Researcher: The target is a DNA-binding transcriptional regulator of the MarR family, from Actinomycetes.

Target sequence: MRYASGMTTSAHPHDSERLLDALVQTSFEVIGVVSRVAADNELSLTQLRVLAILRDREPTMSELAEHLGVDRSSVSGLVDRATQRGLVSRVRDTVDRRSARVGLTPAGHELARAGAAAIHAGVAPLLGGLGADDGARLTELLEALLGGRR

Starting binder: SKNNNSSYQKAMVRWFKYVYKYVKSRIKELKKKYKSNEKKKKMIKELEKVFKEYKELLKKYEKNPSSIDLMDKLFLLFYKMYKMIREIESS

A model of the two together, with the target as the first chain:
């Protein structure tokens, strides 16, 4: 259990700063890809996020606002613009008779699927320098980081 | 929940501040690297204009981090600066 310097530096502040910088730099590359995919489809990044959220659920407006981390009042305009594009529609709640839920149209589903595929394709080259063992290890580390958040 | 929304908003503000620091540092580096290249100096001046707009918008967003419109505008400016930096570095 020895480091090259002969010191016990298992949690060095400089190492933590380098890790944070690497994570932040990686995030710029990923968000650059996501932003490009949104722009190619004439969507804002938040609109693309809405489509991604709606792939597997039909939330109320309040639930959608919670997922996005924004005020309920801000969500109406976002949904209206997506509706004008034919990507989203209001869906009647069969349990709460007059409450509206938000869902993807068939065109919205197709765009969400294509967008996800484009994002995966755009990010893939970022990972291309990693061997299979390194990729698997990185996956484990990232999942640990995400699973520990609360 | 309110705590989850507030935590998300704080994380977004923090991320946009990292973008600010990154671009500021990149502009400084690019100005040094290309100080004798007139074409790239013009490109860097255009980048500085976008960066100034980003800085002002970030100040507004910090005061209203629940605003979708401000957040999306910041993402758009980030993407624009991201592309501009890559263009300046390519050749």
């Amino acid at each position: 259990m020895r480091y090259a310097s002969g010191m016990t530096t298992s949690a060095h502040p400089h190492d933590s700063e380098r890790l944070l910088d690497a994570l932040v730099q990686t995030s710029f590359e990923v968000i650059g890809v996501v932003s490009r995919v949104a722009a190619d489809n004439e969507l804002s990044l938040t609109q693309l996020r809405v489509l991604a959220i709606l792939r597997d659920r039909e939330p109320t407006m309040s639930e959608l606002a919670e997922h996005l981390g924004v005020d309920r009042s801000s969500v109406s305009g976002l949904v209206d613009r997506a509706t004008q594009r034919g990507l989203v529609s209001r869906v009647r709640d069969t349990v709460d008779r007059r409450s509206a839920r938000v869902g993807l149209t068939p065109a919205g589903h197709e765009l969400a699927r294509a967008g996800a595929a484009a994002i995966h394709a755009g990010v893939a080259p970022l990972l291309g320098g990693l061997g299979a063992d390194d990729g698997a290890r990185l996956t484990e580390l990232l999942e640990a980081l995400l699973g520990g958040r609360r | 929940s309110k705590n989850n929304n507030s935590s998300y908003q704080k994380a977004m503000v923090r991320w946009f501040k990292y973008v600010y620091k990154y671009v500021k540092s990149r502009i400084k580096e690019l100005k040094k690297k290309y100080k004798s290249n007139e074409k790239k100096k013009k490109m860097i001046k255009e980048l500085e204009k976008v960066f100034k707009e980003y800085k002002e918008l970030l100040k507004k967003y910090e005061k209203n981090p629940s605003s979708i419109d401000l957040m999306d505008k910041l993402f758009l400016l980030f993407y624009k600066m991201y592309k501009m930096i890559r263009e300046i570095e390519s050749s």

Modeller: All structures here are computed, and every effect on binding is a prediction from the modelled interface, not a measurement.

Researcher: What does F75W+Y79L do to the starting binder?

Modeller: It is predicted to bind much worse. In the original, binder F75 lies against target I31 and L45, and binder Y79 against target S35 and R36. The mutant cannot be placed reliably on the target. Tryptophan may be too bulky, but this pair cannot show which substitution is responsible.

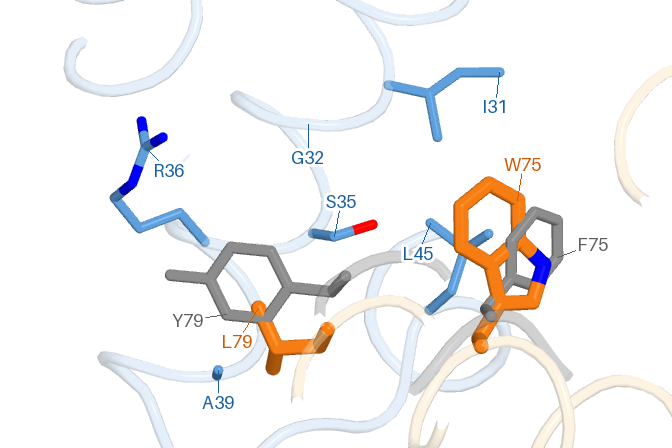
F75W+Y79L near target I31, S35, R36 and L45, with old side chains gray, new ones orange and target residues blue. These views use one predicted model apiece and draw its polar contacts as dashes; the discussion ignores those that don't recur across predictions.

Researcher: And F75N alone?

Modeller: Predicted binding is again far worse, with no dependable binding position. A small polar amide is probably a poor replacement for a ring covering the hydrophobic target residues I31 and L45.

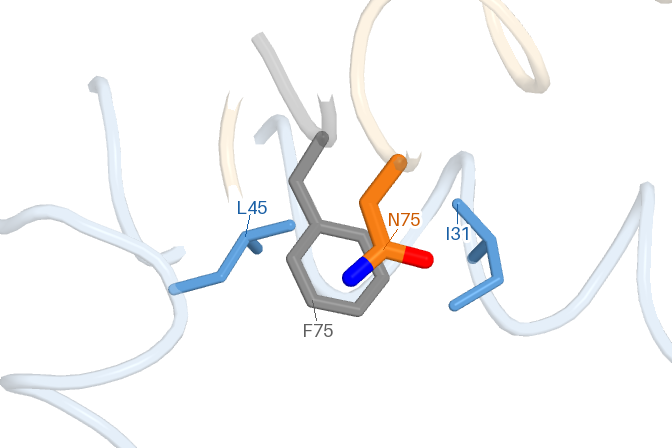
F75N with target I31 and L45.

Researcher: What about D72H?

Modeller: That is also predicted to bind much worse. Binder D72, in helix 3, hydrogen-bonds to target S44 and to both the side chain and backbone of T46. Histidine leaves the complex uncertain, plausibly because its ring cannot accept those bonds as a compact carboxylate does.

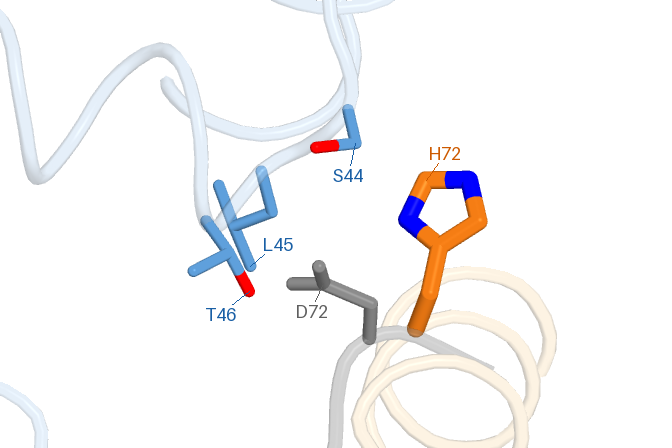
D72H with target S44, L45 and T46.

Researcher: How does F78W fare?

Modeller: The prediction is worse binding. Binder F78 touches both F28 and I31 on the target, whereas tryptophan keeps only F28. The larger ring seems to fit this hydrophobic patch less well.

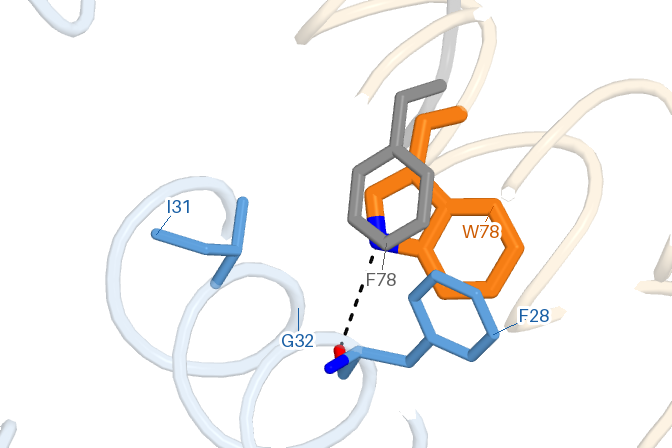
F78W with target F28, I31 and G32.

Researcher: What happens with S1E?

Modeller: It is predicted to bind about as well as the incumbent, which is still the starting design. The binder's terminal serine only grazes target E66, and the glutamate makes no lasting contact. The substitution is not kept.

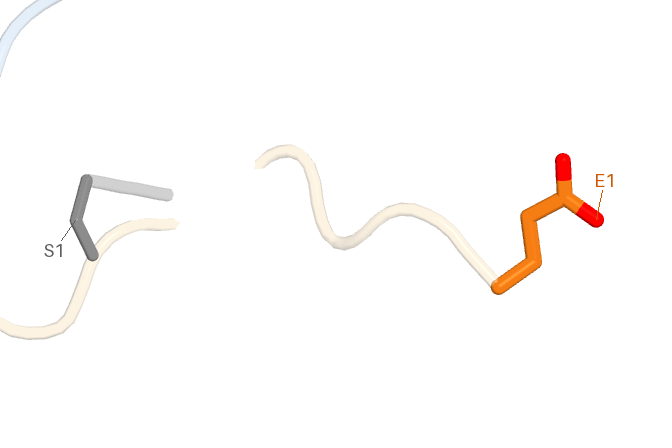
S1E, with the old binder overlaid on the new pose and no target residue close enough to draw.

Researcher: What does F75M give?

Modeller: Much worse predicted binding. Methionine still reaches target I31 and L45, as phenylalanine does, so the contacts alone don't explain the drop. A flexible chain may fill that space less snugly than a flat, rigid ring.

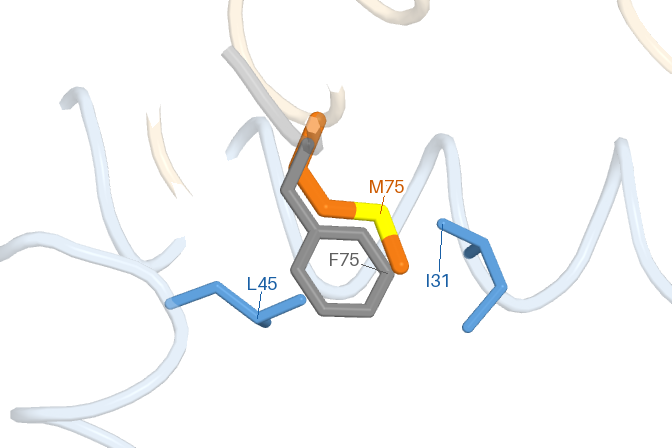
F75M with target I31 and L45.

Researcher: How about S1E+M71R+F78M+Y82S?

Modeller: This mutant is predicted to bind worse. Binder M71 only brushes target T46 and R49. Arginine there hydrogen-bonds to the backbone of target L68 but brings a positive charge close to R49. Binder M78 loses target I31, and binder S82 trades tyrosine's hydrogen bond to target E29 for contact with F28.

The binder also shifts: its Y22 and L76 gain contacts, while its W15 leaves target S27, F28 and I31. No single substitution can be blamed.

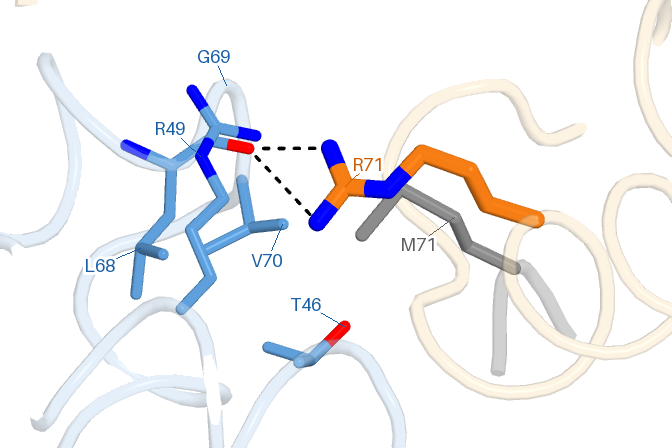
M71R with target T46, R49, L68, G69 and V70.

Researcher: And Y22H+F75I+F78L+Y79M?

Modeller: Binding is expected to be far worse, and no trustworthy complex emerges. The substitutions replace binder rings that cover target F28 (Y22 and F78), I31 (F75 and F78), L45 (F75), and S35 and R36 (Y79). Their effects can't be separated, although position 75 has already looked sensitive.

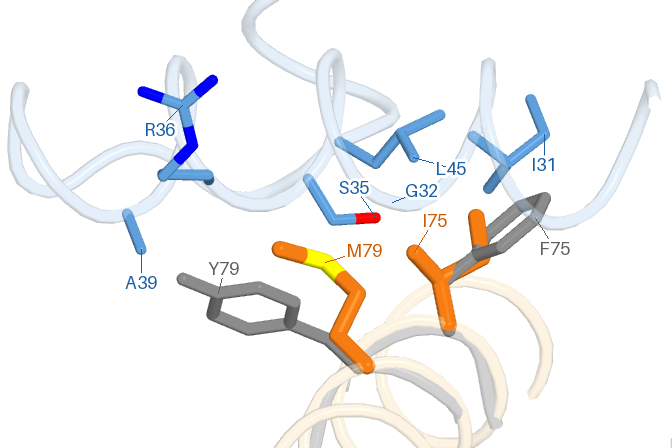
Y79M and F75I, overlaid on the earlier design's pose, with target I31, S35, R36 and L45.

Researcher: What about Y8F+F75I?

Modeller: The pair is predicted to bind much worse. Binder Y8, in helix 1, hydrogen-bonds to target R49 and rests against L68 and G69. With its hydroxyl and the F75 ring both gone, the binder has no reliable placement. Either loss could be responsible.

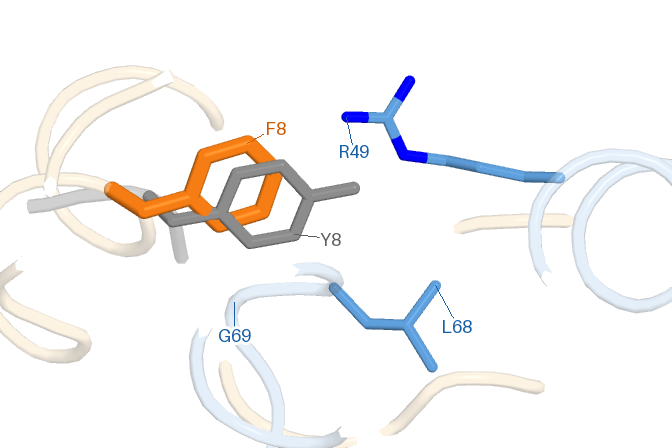
Y8F with target R49, L68 and G69.

Researcher: And Y8F by itself?

Modeller: It is predicted to bind better and becomes the incumbent. Binder F8 gives up the hydrogen bond and lies against target R49 and G69 instead. An arginine can sit favorably beside an aromatic ring, which may make the hydroxyl unnecessary. This also points to F75I as the likely problem in the previous pair.

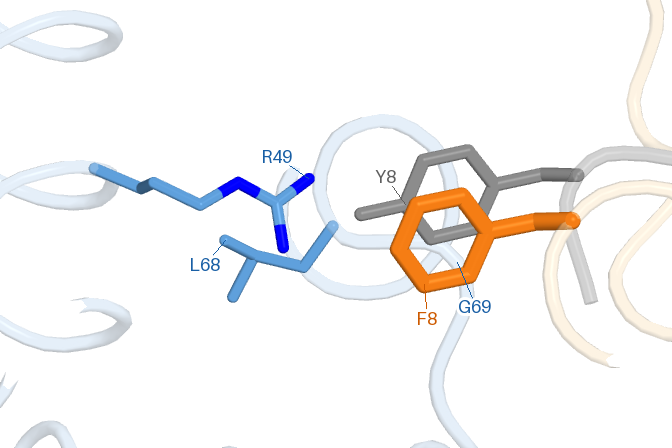
Y8F beside target R49, L68 and G69.

Researcher: What does S66G+I68V do on that background?

Modeller: Predicted binding improves, so both join Y8F in the incumbent. Binder S66, in a loop, makes only glancing contact with target D71 and S74. Glycine forms a backbone-to-backbone hydrogen bond with D71, perhaps because it lets the loop bend more freely. The smaller binder V68 keeps isoleucine's contacts with target T46, V70 and S74, though not L78 in this model. Neither substitution can take the credit alone.

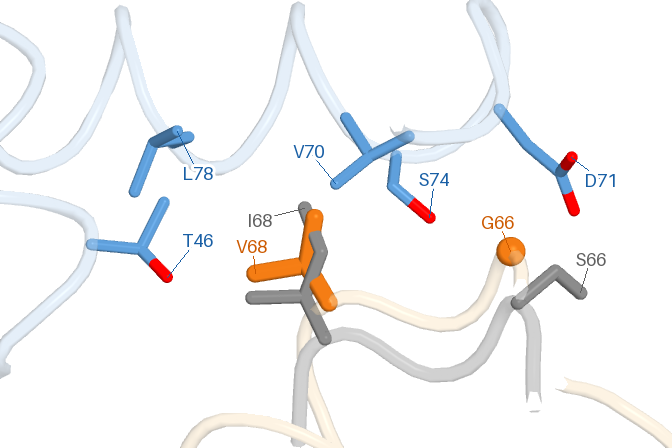
I68V and S66G with target T46, V70, D71, S74 and L78.

Researcher: How does M71L+Y79L+Y82H+K83E compare?

Modeller: It is predicted to bind better, and all four are carried forward. Binder K83 has no steady partner, but glutamate forms a salt bridge with target R36, replacing a like charge with an opposite one. Binder L79 keeps target S35 and R36 and exchanges A39 for G32. Binder H82 stays against target E29 without tyrosine's hydrogen bond or its contact with G32.

Binder L71 remains as marginal as methionine, and binder Q9 regains a hydrogen bond to the backbone of target G69. The salt bridge is an appealing explanation, but it is not isolated. Since Y79L is tolerated here, F75W looks the likelier culprit in the first mutant.

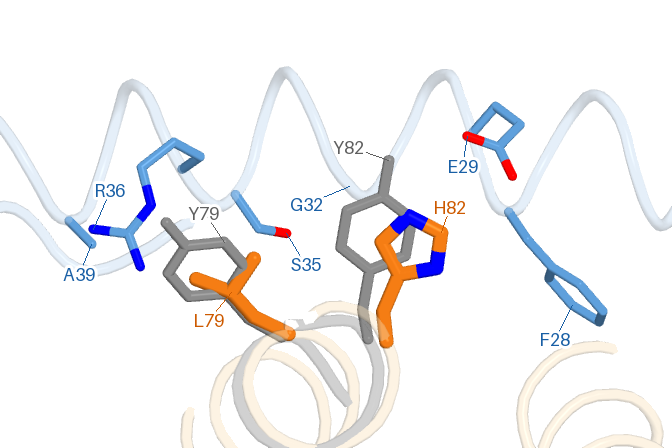
Y79L and Y82H with target F28, E29, G32, S35, R36 and A39.

Researcher: What about S25K+F78Q?

Modeller: That pair is predicted to bind far worse than the new incumbent. Binder position 25 has no steady target contact either way. Binder Q78 keeps target F28 but loses I31, as tryptophan and methionine do. Binder W15 also loses its hydrogen bond to target S27, although binder H82 gains one to E29 and touches F28. A polar side chain on the hydrophobic patch is the likelier cause, but S25K cannot be excluded.

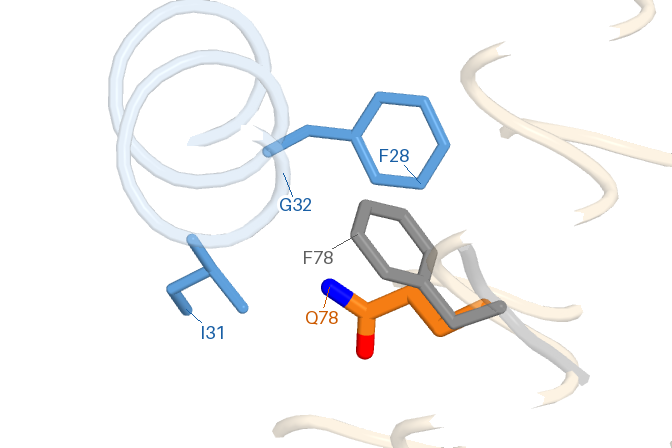
F78Q with target F28, I31 and G32.

Researcher: What is the effect of V19I?

Modeller: Predicted binding becomes much worse. Valine and isoleucine at this helix 1 position both touch target F28, so the contacts offer no explanation. There may simply be no room for the extra carbon.

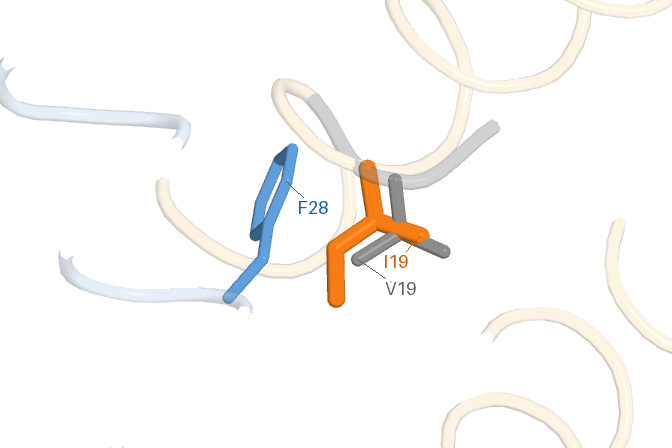
V19I with target F28.

Researcher: And D72Y?

Modeller: It is predicted to bind much worse. The incumbent's D72 hydrogen-bonds to target S44 and T46, and with tyrosine the model finds no convincing arrangement. As with histidine, a bulky ring probably cannot reproduce that short-range network.

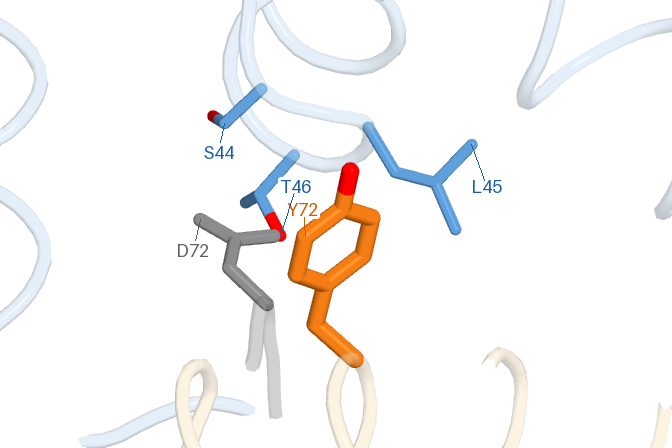
D72Y with target S44, L45 and T46.

Researcher: What does N4K do?

Modeller: Predicted binding is essentially unchanged. Neither asparagine nor lysine in the binder's N-terminal loop holds a contact with the target, and the incumbent stays.

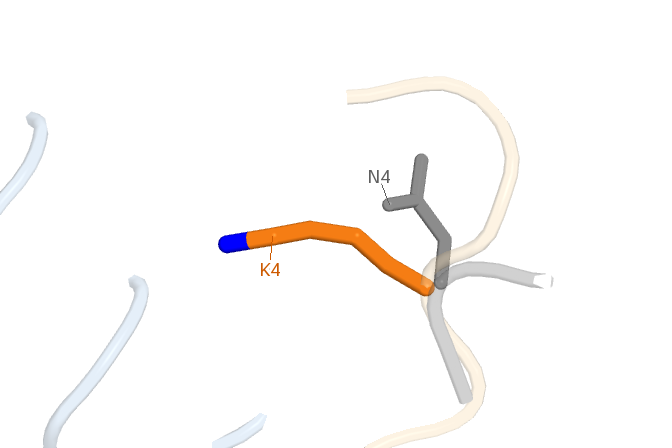
N4K, with no target residue close enough to draw.

Researcher: How about R26L?

Modeller: The mutant and the incumbent are predicted to bind about equally. This helix 1 position of the binder has no lasting target contact, whether charged or hydrophobic, so R26 remains.

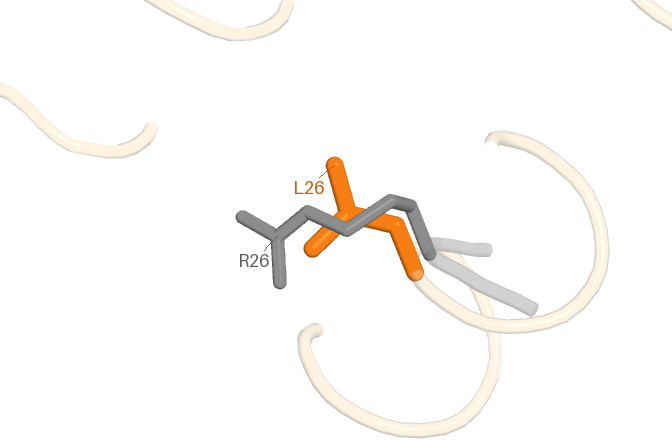
R26L, with no target residue near enough to show.

Researcher: And W15Q?

Modeller: It is predicted to bind far worse. Binder W15 hydrogen-bonds to target S27 while covering F28 and I31, and glutamine holds none of these contacts. Binder V19 also loses target F28, and binder D72 sits less closely against S44 and T46. New contacts from binder Y22, F78 and L79 apparently don't compensate. Tryptophan seems to suit this site by combining a broad hydrophobic face with a hydrogen-bond donor.

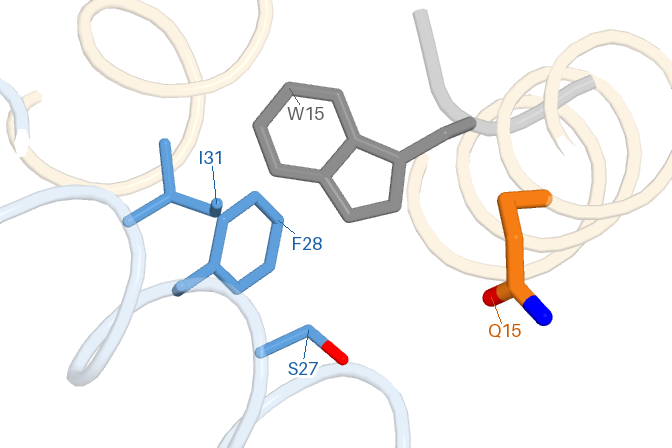
W15Q with target S27, F28 and I31.

Researcher: Which design is best overall?

Modeller: The incumbent, carrying Y8F+S66G+I68V+M71L+Y79L+Y82H+K83E. It is predicted to bind much better than the starting design, and its interface is modelled with confidence.

Final binder: SKNNNSSFQKAMVRWFKYVYKYVKSRIKELKKKYKSNEKKKKMIKELEKVFKEYKELLKKYEKNPGSVDLLDKLFLLFLKMHEMIREIESS

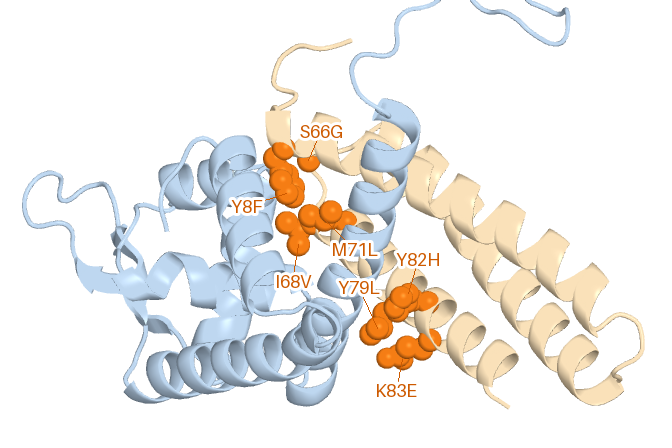
The whole final complex, with the target pale blue, the binder pale orange and side chains that differ from the start as orange spheres.

Researcher: What does this target want from a binder?

Modeller: The predictions favor a closely fitted hydrophobic core over target F28, I31 and L45. On the binder, that means tryptophan at 15, valine at 19 and phenylalanine at 75 and 78, with Y22 also covering F28. Beside this core, they favor aspartate at binder position 72 to hydrogen-bond with target S44 and T46.

The predicted gains come around that core. Phenylalanine at binder position 8 is favored over tyrosine against target R49. Binder G66 and V68 are favored as a pair, meeting the backbone of target D71 and the surface around V70. Binder L79, H82 and E83 are favored as a group with L71, placing a negative charge by target R36.

The predictions argue against rings at binder position 72, polar replacements in the core, and even modest changes of size or shape at 19, 75 and 78. Arginine at 71, near target R49, is suspect, though that evidence comes from a combination. The substitutions at binder positions 1, 4 and 26, which make little or no contact, bring no predicted benefit.